# A helical minibinder against an ant methyltransferase domain

The target was a methyltransferase domain-containing protein from ants (Formicidae), possibly one domain of a longer chain.

Target sequence: MDIGSGPGDITKEILLPFLDSNATIIGIDIMEKMVKYANETYGDGKRLKFEVLDIQTKSLPEKYISKFDHIFSFHTLQWCNDIRQIFKNIYCMLRPGKTMLILSIGHHRMLFEPLKVIMQDVRYASYMKDKSKYTGFHDSVQPDKELKEILENIGFQVQHCSHREINSFLSAKKFVSMVISQHSFAFLEQLPHNLRIEFQSEYTRICKEIQDNEYKSKQTNDELHDDKKKKDPLNYTVLVVYAQKNVL

Starting binder, 71 residues: MLRRIIYRLFEQVVDYALEVFGGDEDVEELAEEVEESDDGDDDTVLDALISFIFAALFRLYFFRRRRRRRR

The site combined hydrophobic strand residues (F74, L103, V238, V240) with flanking helices bearing I10, I14, F18 and M178. Charged D9, E13 and R164 lay around them. The binder approached mainly through its first and third helices. All structures and outcomes here were computed, and none was confirmed by experiment.

## Helix 3 along the target surface

With S51M, A55L and F58L in place, predicted binding was far weaker than for the starting design. The model could not place this variant reliably. Binder F58 had rested against target H75, L170, F175 and M178, S51 against I166, and A55 had only grazed Y236. Lost aromatic packing or crowding could be responsible, but the mutations were not separated.

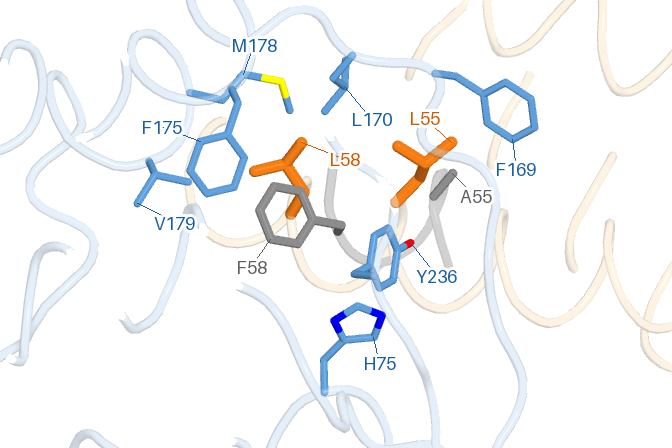
F58L and A55L, overlaid on the earlier pose near H75, F175, M178 and Y236, with old side chains gray, new ones orange and target residues blue. Throughout, dashed lines are the polar contacts of just the one model drawn; the discussion ignores those that don't recur across predictions.

Variant D47Q behaved as a severely compromised binder in the model. Binder D47 had formed a salt bridge with target R164, and no dependable pose remained without it. Glutamine can hydrogen-bond but is neutral, which suggested that the charge mattered.

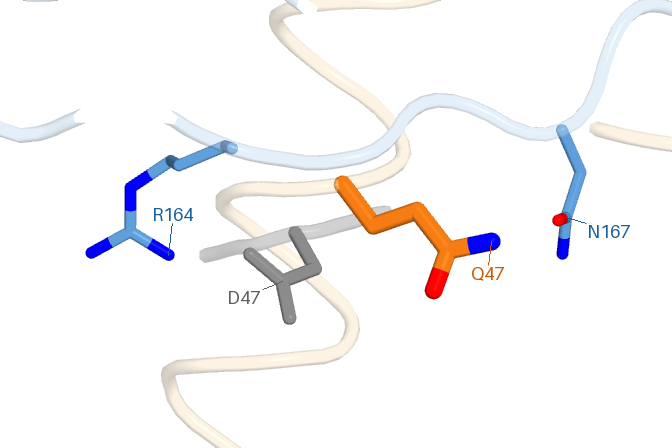
D47Q, overlaid on the earlier pose near target R164 and N167.

R64G left predicted affinity about where it was and was not kept. The arginine had lain against target P7, D9 and I10, forming a salt bridge with D9, whereas glycine merely brushed D9. This ion pair was apparently dispensable.

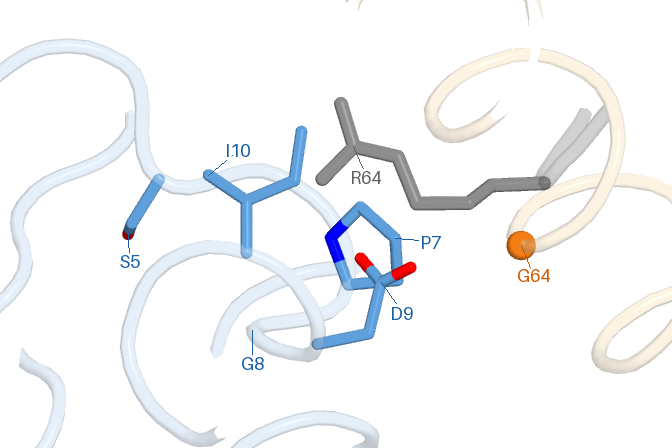
R64G beside target P7, D9 and I10.

## Helix 1 and the target surface around I14

The combination Q12I, Y16H and L60Y came out behind the best design so far in predicted binding. Binder I12 kept target I14 and F18 but lost P17, and H16 exchanged the tyrosine's hydrogen bond to D9 for one to E13. Y60 reached D9 and hydrogen-bonded to E13, where leucine had hardly met the target. These additions evidently did not offset the losses, which included binder L9 against target F74.

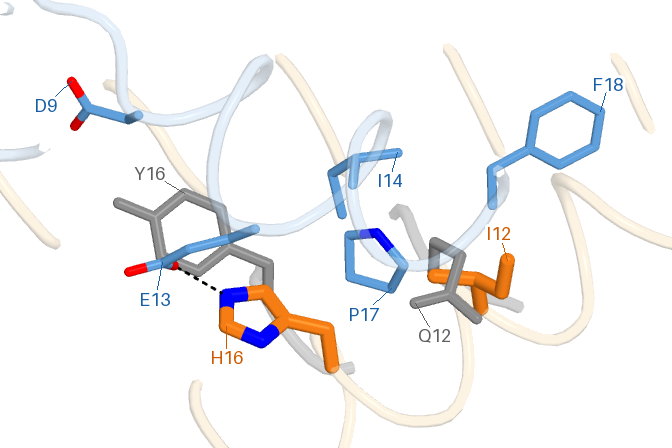
Q12I and Y16H near target D9, E13, I14, P17 and F18.

With Q12K and Y16W, predicted affinity fell sharply. No trustworthy pose emerged to replace binder Q12's contacts with target I14, P17 and F18, or Y16's with D9, E13 and I14. Tryptophan is bulkier than tyrosine and lacks its hydroxyl, but the lysine could equally have been responsible.

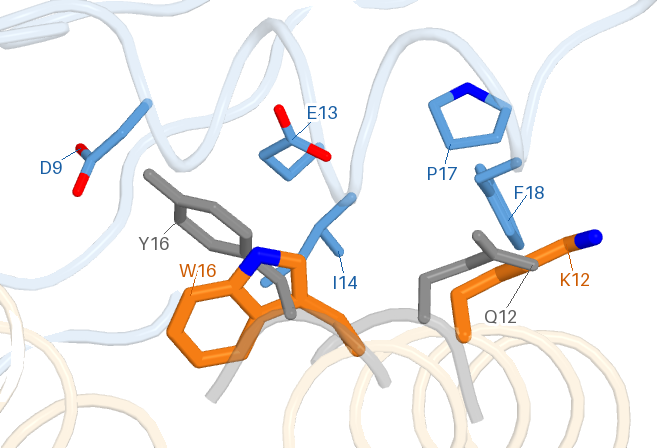
Q12K and Y16W near target D9, E13, I14, P17 and F18.

## The middle of helix 3

Once A55E was introduced, the binder was predicted to hold the target more tightly, and this became the best design so far. Alanine had scarcely reached target Y236, while glutamate lay against it and formed a hydrogen bond. A longer side chain able to accept a bond from the tyrosine hydroxyl plausibly explained the gain.

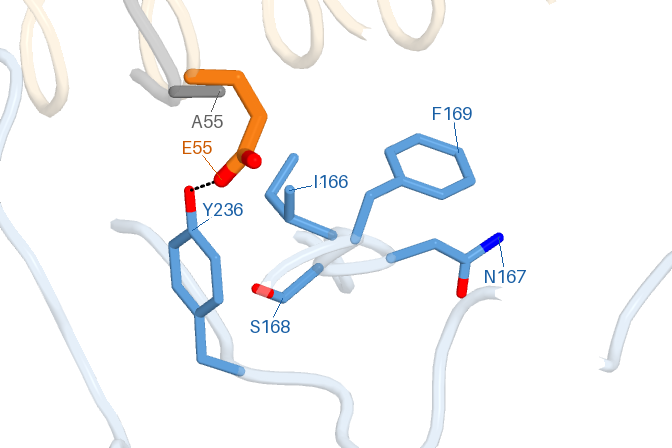
A55E with target S168, F169 and Y236.

Adding S51K and L57M moved predicted binding upward again, and both were carried forward. Binder K51 lay along target I166, which serine had only skimmed, and hydrogen-bonded to the N167 backbone. M57 retained leucine's contacts with I10, F74 and H75 and added I14. Both longer, flexible side chains seemed to fit, though neither could be credited alone.

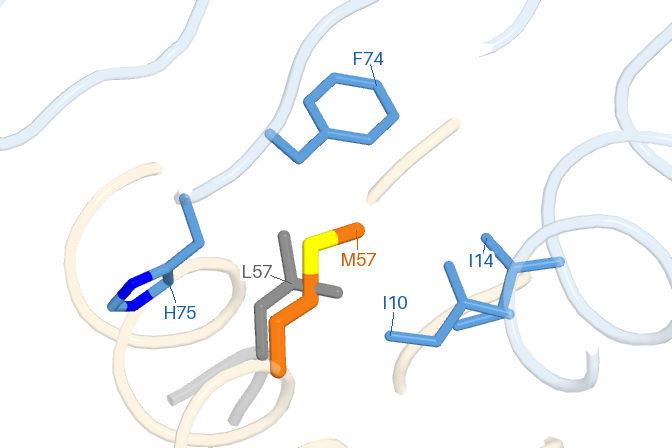
L57M among target I10, I14, F74 and H75.

## The rim and helix 2

R8K with L46M came out level with the best design so far in the prediction, and neither was kept. Binder K8 still leaned on target F18 but lost arginine's hydrogen bond to its backbone. M46 met target R164 as leucine had. These conservative changes appeared to preserve enough packing.

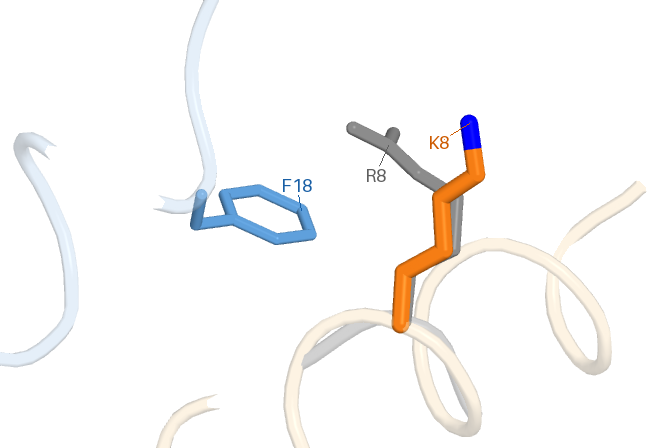
R8K beside target F18.

Variant D26Y was modelled as an equivalent binder and was not adopted. In helix 2, the aspartate had no lasting target contact, whereas tyrosine hydrogen-bonded to target S168. Binder E29 meanwhile lost its salt bridge to target K231, so the new bond may have been just an exchange.

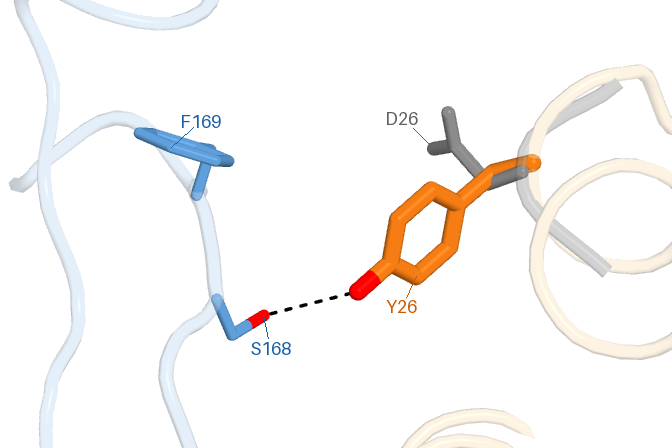
D26Y near target S168 and F169.

## The target strands and their neighbors

With E29Y and I50R, expected affinity dropped steeply. The variant had no reliable pose. Binder E29 had paired with target K231, and I50 had nestled among L103, V238 and V240. Burying a charge in that hydrophobic patch was the likelier problem, although I50R was not tried alone.

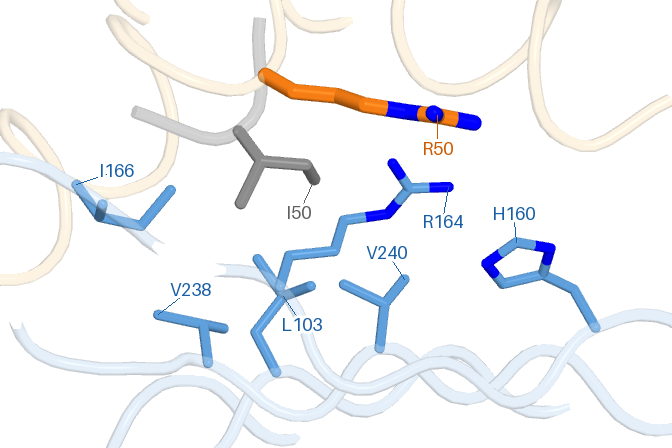
I50R near target L103, R164, V238 and V240.

L2F and F54Y together gave weaker predicted binding than the best design so far. Binder F2 added target V240 to leucine's contacts with H160 and Y242. Y54 kept H75 and I105 and met Y236, but lost phenylalanine's contacts with L103, S104 and V238 and the backbone hydrogen bond to H75. The added hydroxyl may have fitted this pocket poorly, though L2F could have contributed.

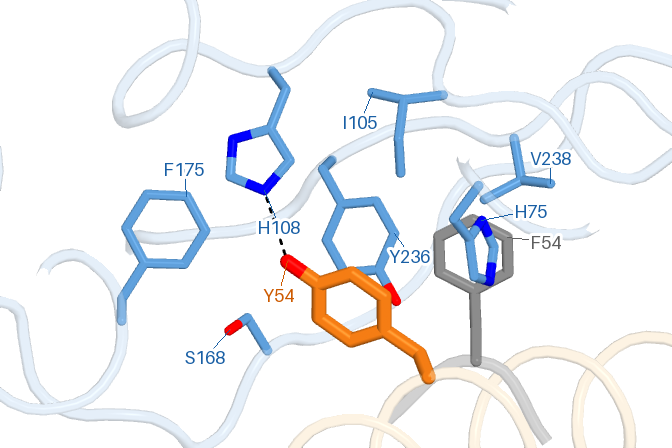
F54Y near target H75, I105, Y236 and V238.

## The flanks of the site

After Q12P and R68K, the binder was predicted to hold the target much more loosely. Binder P12 retained only target I14, losing P17 and F18. K68 stayed against Y37 without arginine's hydrogen bonds to Y37 and Y42. Proline disrupts helical hydrogen bonding, and a distorted helix 1 could explain why binder I6 and L9 also lost target L101 and F74, respectively.

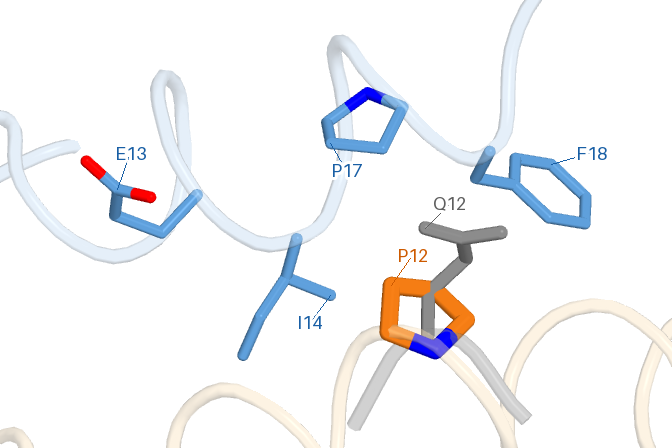
Q12P near target I14, P17 and F18.

E29R produced no clear shift in predicted binding and was not retained. The charge reversal removed the salt bridge to target K231, while R29 and binder L30, E33 and K51 settled against target F169. Either this packing compensated or the bridge had contributed little.

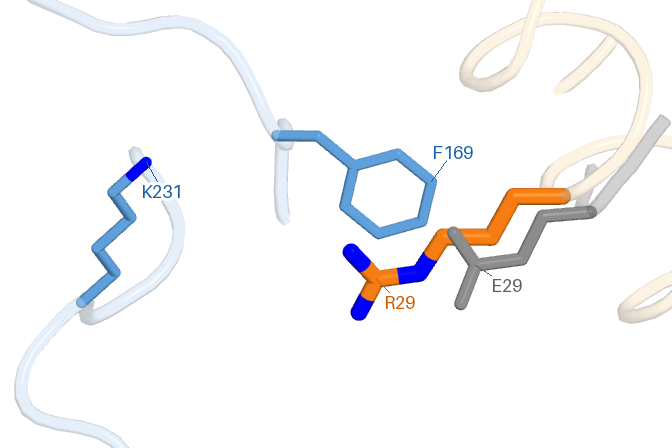
E29R near target F169 and K231.

## The hydrophobic face and the binder's ends

I5F with F54A ranked behind the best design so far in predicted affinity. Binder F5 extended from target Y242 to F18, F72 and L101. A54 kept V238 and the backbone bond to H75 and touched I166, but lost the ring's packing with H75, L103, S104 and I105. The pose shifted, plausibly because the pocket was underfilled, though I5F may also have moved it.

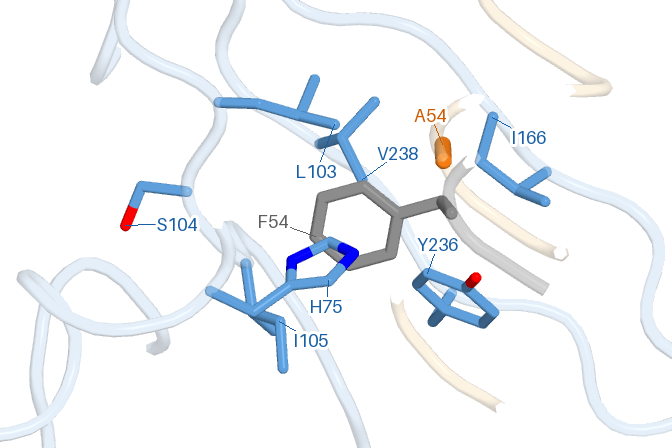
F54A near target H75, L103, I105, I166 and V238.

Variant D26Y, R64G and R68Y behaved as an improved binder in the model and became the best design so far. Binder Y26 again hydrogen-bonded to target S168, and G64 gave up the salt bridge to D9. Y68 traded arginine's hydrogen bonds for broader packing against target K33, M34 and Y37, a surface suited to an aromatic ring. D26Y and R64G had each been neutral earlier, pointing to R68Y or to the combination, but R68Y was never isolated.

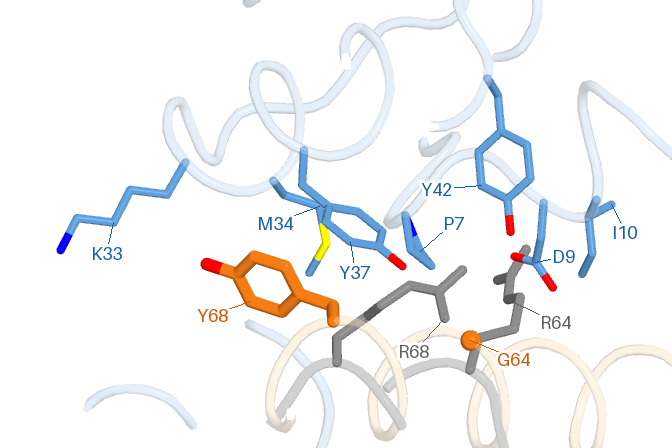
R68Y and R64G near target D9, K33, M34, Y37 and Y42.

With R8F, predicted affinity stayed put, and the mutation was not kept. Phenylalanine lay against target F18 without the backbone hydrogen bond. As with lysine, losing that bond seemed to cost little.

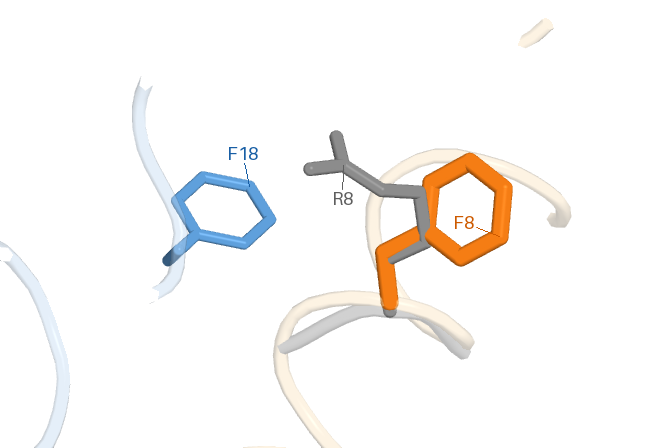
R8F beside target F18.

I5R weakened predicted binding relative to the best design so far. Where isoleucine had simply rested on target Y242, arginine also hydrogen-bonded to it and reached F18. However, binder I50 lost target L103 and V238, and F54 lost Y236. A charged side chain here may have disturbed the seating of helix 3.

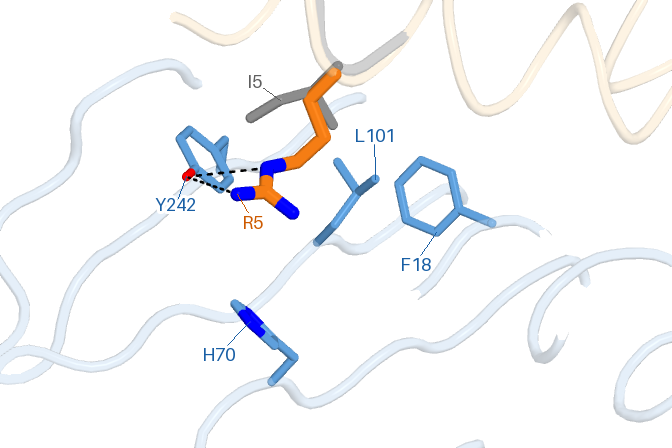
I5R near target F18, L101 and Y242.

## The whole interface

The best design overall carried D26Y, S51K, A55E, L57M, R64G and R68Y. It had a confidently modelled interface and far stronger predicted binding than the start.

Final sequence: MLRRIIYRLFEQVVDYALEVFGGDEYVEELAEEVEESDDGDDDTVLDALIKFIFEAMFRLYFFGRRRYRRR

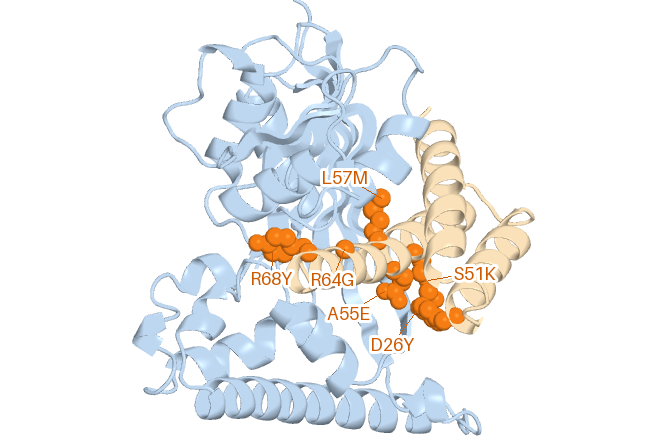
The final complex, with the target pale blue, the binder pale orange and side chains that differ from the start as orange spheres.

The predictions favored a hydrophobic face on binder helix 3: I50 on target L103, V238 and V240, F54 between H75 and the strands, M57 by I10 and F74, and F58 against F175 and M178. In helix 1, they favored keeping I5 by target Y242, and Q12 and Y16 by I14.

Among polar contacts, single mutations best supported an acid at binder 47 for target R164 and glutamate at 55 for Y236. Lysine at 51, reaching the target N167 backbone, and tyrosine at 68, against M34 and Y37, were favored only within combinations. Binder positions 8, 26, 29 and 64 tolerated change.

The predictions argued against neutralizing D47 or putting arginine at 5. With less certainty, because other mutations accompanied them, they also discouraged a charge at 50, proline at 12, tyrosine or alanine at 54, and a smaller side chain at 58.